Reshaping a nanobody against an N-acetyltransferase domain protein

Target, an N-acetyltransferase domain-containing protein from Burkholderiales: MWPFRKKLDLNKIEIHLHFWGGESDPTYTVKLSVDKLEVLECLGFIQGSDFRLSNIVTVPAFRQKGFGTTVIGTLIGAARARQCTTFTLEDVSPRNTGAISIYQRFGAVALPPNASNGHSDYQIRL

Starting nanobody: QVQLVETGGGLVQPGGSLRLSCTASGFTISSYYMTWYRQAPGKQRELVAVINTKGNLTNYTDSVRGRFTISRDNTKNMVYLQMNSLKPEDTAVYYCNVKGSNSWGQGTQVTVSS

Predicted complex (target, then binder):
């Protein structure tokens, strides 16, 4: 039960990026908070020069508000800072046309689809 | 509700092996990365291993790298941790978890002792 509804300040965005699991090929987590409320989290892996994003989970009420785009932009910056040569968005359904449109605006190109589920990784050359 | 049930723990001698299983219910694991944590007595719960949705990318904390292997079977809704070359410092309760969840199972006790 929520005794009142607080109006959130959507301009108070914090992004926390945490790396773990070894120095050369770490795993990372990202958490995005709006007015101290965590609304988006993702996990990714660095594999050599490939900075990979495994998936993004967004609280439903906060979907389609540009937070996913903001996190992807932040992660591309982090990938460049680590001198990665590619940024890869894993396992994208062809039905997720909204996400694909966003990825393509970042310059992503679909890799060949996985035969088992028809999904493709999308890759950006950095 | 998300439910995670860990099994396969037990008492084993140093150098031995165990295979832990995690059975998930209330959701389909195929959409989520999965993790194993452990908690030794008097210590904080620590991340041990992670596996992505497809199962082709994994990572480990340094103390278990090369000895433990995380895997998943999305068709059975299960996650595994194969633990080889066990050491007394691996003694802990082991938990699996789904990303973003505060739902914890009871865990499974692993005790490595002579």
């Amino acid at each position: 039960m929520w005794p009142f509804r607080k109006k959130l300040d959507l301009n108070k965005i914090e992004i926390h990026l945490h790396f773990w699991g070894g120095e050369s090929d770490p795993t990372y987590t990202v958490k995005l908070s709006v007015d101290k409320l965590e609304v988006l989290e993702c996990l990714g892996f660095i594999q050599g020069s490939d900075f990979r994003l495994s998936n993004i989970v967004t609280v439903p009420a906060f979907r389609q508000k540009g937070f996913g785009t903001t996190v992807i932009g932040t992660l591309i910056g982090a990938a460049r800072a680590r001198q990665c040569t590619t940024f890869t968005l894993e396992d994208v359904s062809p039905r997720n046309t909204g996400a694909i449109s966003i990825y393509q605006r970042f310059g992503a190109v679909a890799l060949p689809p996985n035969a088992s589920n028809g999904h493709s990784d999308y890759q950006i050359r950095l | 509700q998300v439910q995670l049930v860990e099994t396969g723990g037990g008492l084993v001698q140093p150098g031995g092996s165990l295979r832990l299983s995690c059975t998930a219910s209330g959701f389909t694991i195929s959409s989520y990365y999965m993790t194993w944590y452990r908690q030794a007595p008097g210590k904080q719960r620590e991340l041990v291993a992670v596996i992505n949705t497809k199962g082709n990318l994994t990572n480990y904390t340094d103390s278990v790298r090369g000895r433990f292997t995380i895997s998943r079977d999305n068709t059975k809704n299960m996650v595994y941790l194969q633990m080889n070359s066990l050491k007394p410092e691996d003694t802990a309760v082991y938990y699996c978890n789904v990303k973003g969840s505060n739902s914890w199972g009871q865990g499974t006790q692993v005790t490595v002792s002579s």

The site is mostly strands, with target Trp20, Glu41, Leu43 and Phe45 facing the binder and loops at its edges. Numbering runs sequentially along each chain rather than by an antibody scheme. All structures and binding outcomes here are computed, not measured. Each mutant is made from and compared with the baseline, the best design so far.

1. Q: Briefly, what does Y33H+L57I+N59D+G100A do to predicted binding? A: It impairs it greatly, leaving no reliable pose. In the baseline, binder Tyr33 hydrogen-bonds to target Glu41, Leu57 rests on target Phe45 and Gln47, and Asn59 bonds to target Thr27 and the backbone of Gly21 and Asp25. Aspartate cannot donate those bonds, which may contribute.

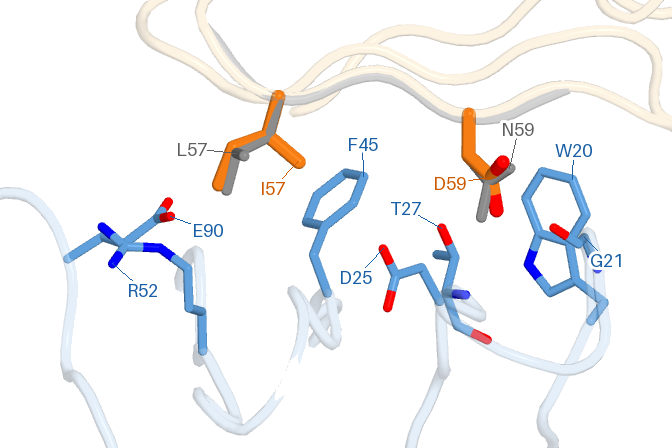
N59D and L57I, overlaid on the baseline pose near target Gly21, Thr27 and Phe45, with old side chains gray, new ones orange and target residues blue. Dashes in these pictures mark polar contacts in a single prediction; the text follows the consensus of the predictions, so the two can differ.

2. Q: Is it correct that Y32N+Y33H+N52L+K54R outperforms the baseline in predicted binding? A: No, it underperforms badly and cannot be placed with confidence. Binder Asn52 had bonded to target Glu90, and Lys54 had paired with target Asp121. No single mutation can be blamed.

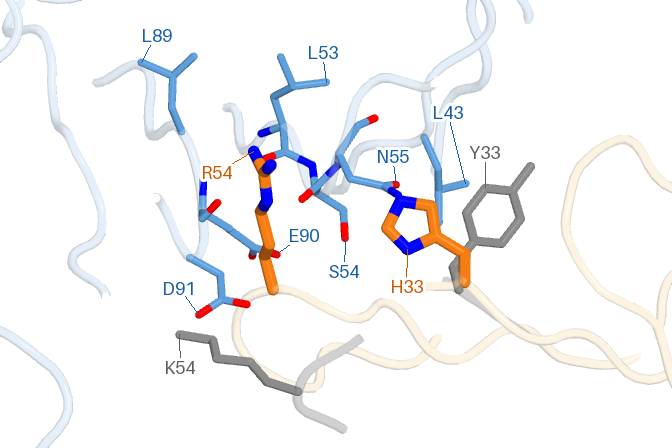
K54R and Y33H, overlaid on the baseline pose near target Leu43, Ser54 and Asp91.

3. Q: Is the target predicted to be bound less tightly after Y33H+N52F+K99I? A: No, more tightly, and this becomes the baseline. In CDR1, His33 gives up tyrosine's bond to target Glu41 but bonds to the backbone of target Ser54. In CDR2, Phe52 trades the bond to target Glu90 for contact with target Leu43 and Ser54, while still touching Phe45. In CDR3, Ile99 lies against target Glu41 and Leu43, replacing a salt bridge. Covering this hydrophobic patch plausibly outweighs the lost polar bonds, though the credit is shared.

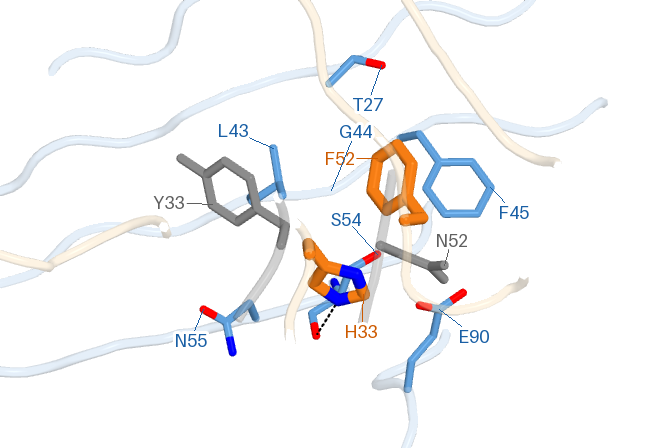
Y33H and N52F beside target Leu43, Phe45 and Ser54.

4. Q: What is the predicted binding verdict on G100L? A: Unfavorable: weaker binding. Binder Leu100 keeps glycine's backbone bond to target Glu41 and adds contact with target Glu38 and Val57, but binder His33 loses its bond to target Ser54. More contact need not mean a better design.

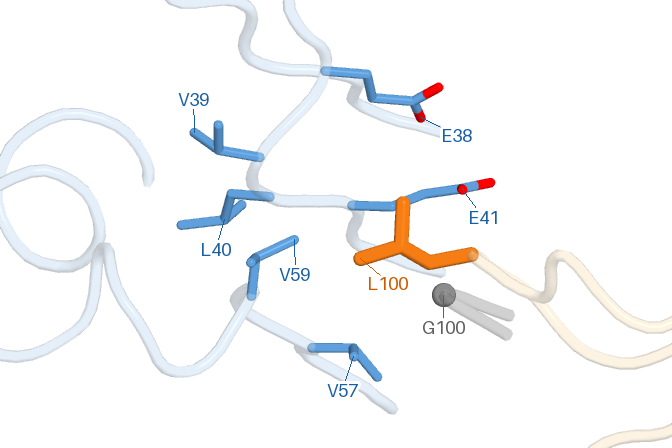
G100L beside target Glu38, Glu41 and Val57.

5. Q: Could you tell me whether G100E improves predicted affinity? A: No, it drops sharply, and no dependable pose remains. Binder Gly100 had bonded to target Glu41 through its backbone, so a new carboxylate here probably meets charge repulsion.

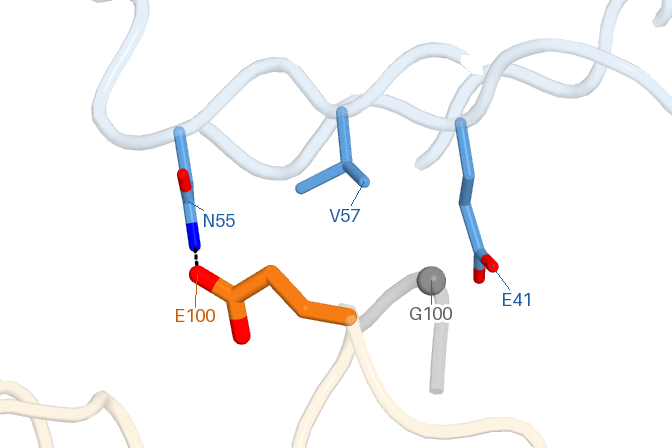
G100E near target Glu41, Asn55 and Val57.

6. Q: True or false: L57R strengthens predicted binding. A: True, and the mutation is carried forward. Binder Arg57 in CDR2 lies against target Phe45, as leucine did, while binder Asp62 loses a bond to the backbone of target Gly22. These contacts do not explain the gain.

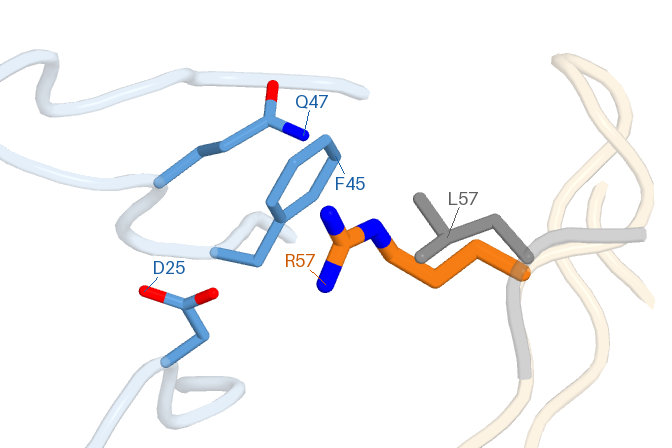
L57R near target Asp25, Phe45 and Gln47.

7. Q: Briefly, how does H33Y+F52D+R57A+N59Q affect predicted binding? A: It impairs it severely, and the pose is uncertain. The mutant replaces binder Phe52's ring with a charge beside target Leu43 and Phe45, and shortens Arg57, which also touched that phenylalanine. Stripping this patch is a likely cost.

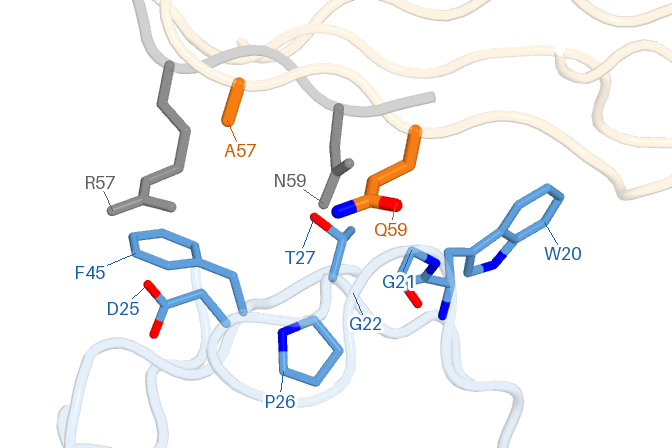
N59Q and R57A near target Gly21, Thr27 and Phe45.

8. Q: Is it correct that V50Q+F52H+K54R+R57V outperforms the baseline in predicted binding? A: No, it falls far short, and the pose shifts. Binder Gln50 gains bonds to target Thr29 and Glu41, His52 to target Asn55, and Arg54 pairs with target Asp91 instead of Asp121. However, binder positions 52 and 57 both leave target Phe45, and His33 leaves target Ser54. The new polar bonds apparently cannot compensate.

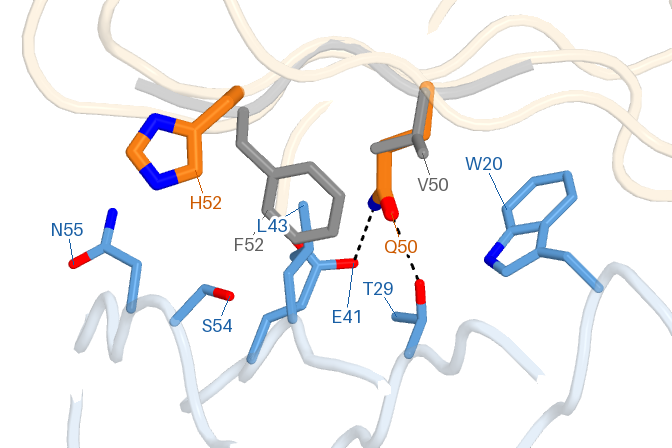
F52H and V50Q near target Thr29, Glu41 and Asn55, with the old binder overlaid on the new pose.

9. Q: Is the target predicted to be bound less tightly after F52Y+N59S+G100E? A: Yes, much less, with no trustworthy placement. G100E was already damaging alone, so this says little about adding a hydroxyl to binder Phe52 or shortening Asn59 beside target Gly21 and Thr27.

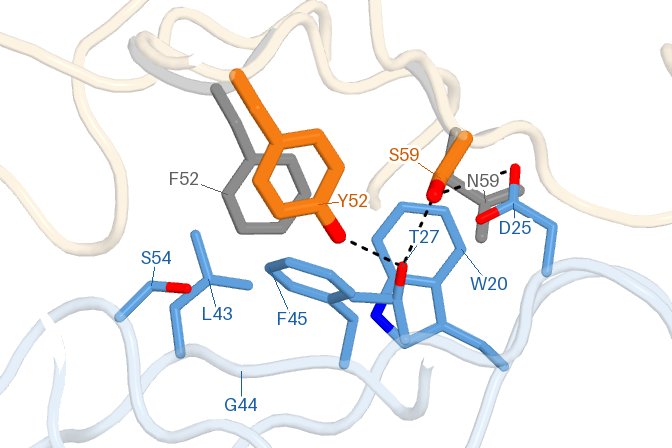
F52Y and N59S near target Thr27, Leu43 and Phe45.

10. Q: What is the predicted binding verdict on G100L, now with binder Arg57 present? A: Unfavorable: weaker binding. Binder Leu100 touches target Leu40, Glu41 and Val57 and keeps its backbone bond. This time binder His33 keeps its bond too, so the contacts leave the decline unexplained.

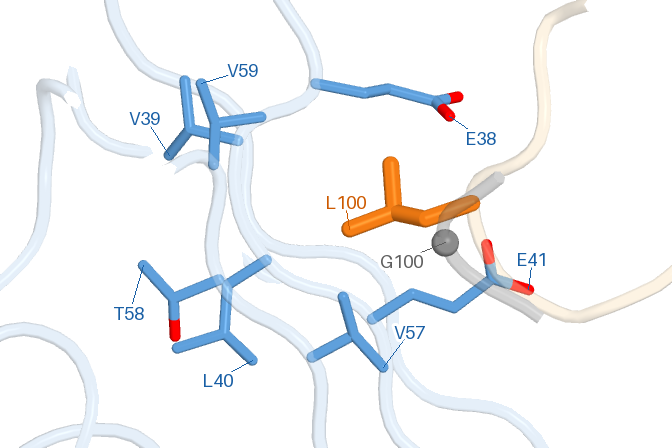
G100L beside target Leu40, Glu41 and Val57.

11. Q: Would you tell me whether I99P improves predicted affinity? A: No, it holds about steady, and Ile99 stays. Binder Pro99 loses isoleucine's contact with target Glu41 and Cys42, keeps target Leu43, and gains a backbone bond to target Asn55. The exchanges may roughly cancel.

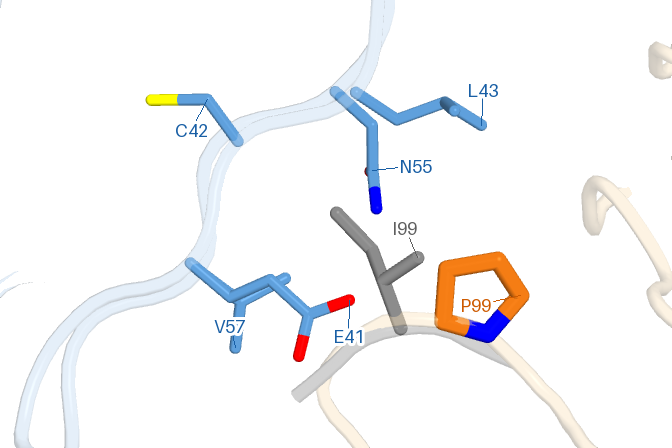
I99P near target Glu41, Leu43 and Asn55.

12. Q: True or false: V50D+F52D+R57S+N59Y strengthens predicted binding. A: False; it gets far weaker, with no credible pose. Binder Val50 had rested on target Trp20, and Phe52 on target Leu43 and Phe45. Burying aspartates against these hydrophobic groups would probably be costly, since they must shed water.

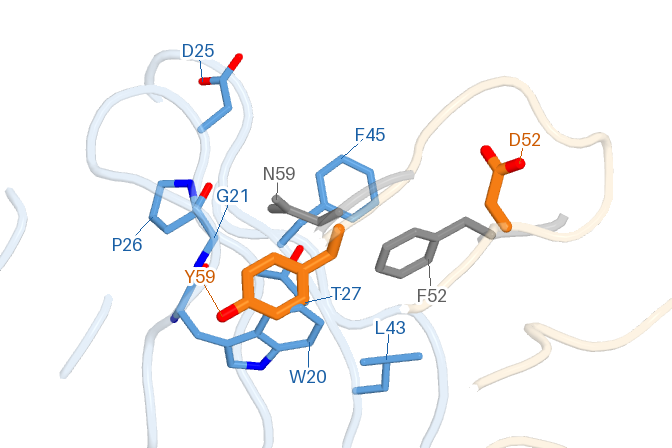
N59Y and F52D, overlaid on the baseline pose near target Trp20, Thr27 and Phe45.

13. Q: Briefly, what does K54T+N59H+G100R do to predicted binding? A: It impairs it greatly, leaving the pose unresolved. The mutant removes binder Lys54's salt bridge to target Asp121, replaces the Asn59 amide bonded to target Gly21 and Thr27, and puts a long cation near target Glu41. Their effects cannot be separated.

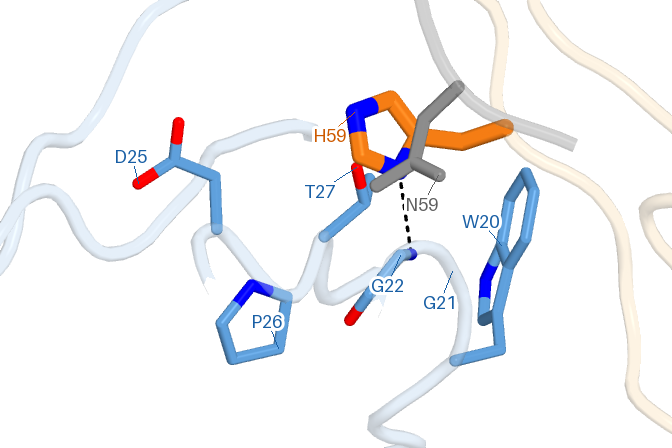
N59H near target Gly21, Asp25 and Thr27.

14. Q: Is it correct that F52E+N59P+I99V outperforms the baseline in predicted binding? A: No, it does far worse. Binder Glu52 makes no lasting contact, Pro59 touches target Trp20 and Phe45 but loses asparagine's hydrogen bonds, and Val99 keeps only target Leu43. A new salt bridge from binder Arg57 to target Glu90 evidently does not offset these losses.

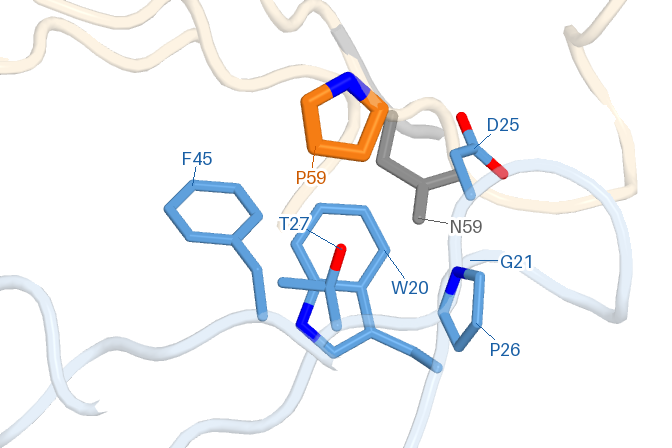
N59P near target Trp20, Thr27 and Phe45.

15. Q: Is the target predicted to be bound less tightly after F52L+K54P+N59D+I99S? A: Yes, far less, and no pose is convincing. Binder Phe52 and Ile99, both against target Leu43, shrink, while the groups that bonded to target Asp121 and Gly21 are replaced. Several anchors probably weaken together.

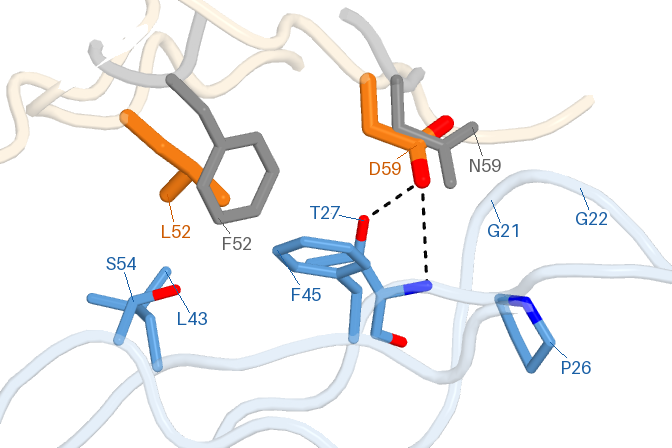
N59D and F52L near target Gly21, Leu43 and Phe45.

16. Q: What is the predicted binding verdict on F52W+R57E+I99Y+G100S? A: Strongly unfavorable, with no settled pose. Larger rings at binder positions 52 and 99 might crowd target Leu43, and the charge beside target Phe45 is reversed, but neither idea is tested alone.

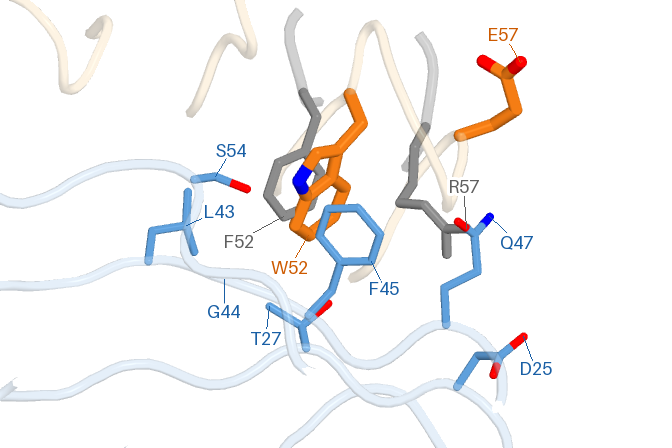
F52W and R57E near target Asp25, Leu43 and Phe45.

17. Q: Could you tell me whether M34I+K54T+G55W+G100L improves predicted affinity? A: Yes, it improves, and all four mutations are kept. Binder Thr54 gives up the salt bridge to target Asp121 but escapes the like charge of target Arg52, touches target Phe45 and bonds to target Glu90. Binder Trp55 covers target Phe45, Gln47 and Arg52, where glycine made no steady contact. Binder Leu100 spreads across target Glu38 to Glu41 and Val57 to Val59, while Ile34, like methionine, stays off the target. Since G100L alone hurt twice, either its companions outweigh it or they change how it fits.

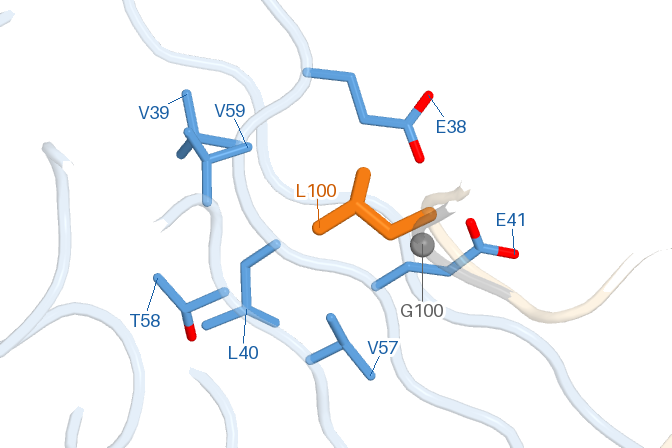
G100L beside target Glu38, Leu40, Glu41, Val57 and Val59.

The best design overall is Y33H+M34I+N52F+K54T+G55W+L57R+K99I+G100L, with a confidently modelled interface and far better predicted binding than the start.

Final nanobody: QVQLVETGGGLVQPGGSLRLSCTASGFTISSYHITWYRQAPGKQRELVAVIFTTWNRTNYTDSVRGRFTISRDNTKNMVYLQMNSLKPEDTAVYYCNVILSNSWGQGTQVTVSS

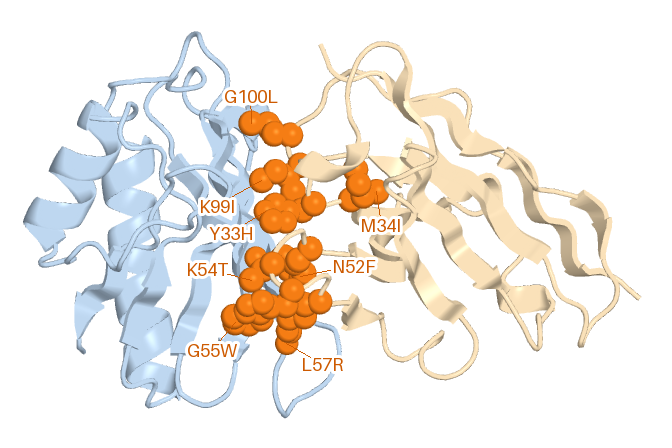
The whole final complex, with the target pale blue, the binder pale orange and side chains that differ from the start as orange spheres.

The predictions favor hydrophobic cover over target Leu43 and Phe45: phenylalanine at binder position 52, tryptophan at 55, and isoleucine or proline at 99. Binder Leu47 and Val50 cover target Trp20. Around this core they favor well-placed hydrogen bonds, from binder His33 to the backbone of target Ser54, Thr54 to target Glu90, and Asn59 to target Gly21 and Thr27. Arginine at 57 is the only isolated gain, and in the final model it bonds to target Thr27, Gln47 and the backbone of Asp25 and Ile46.

Binder position 100 bonds to target Glu41 through its backbone. The predictions disfavor glutamate there and accept leucine only alongside other mutations. They also argue against acids facing the hydrophobic patch and against replacing binder Phe52 or Asn59, although those replacements are only ever tried in combination.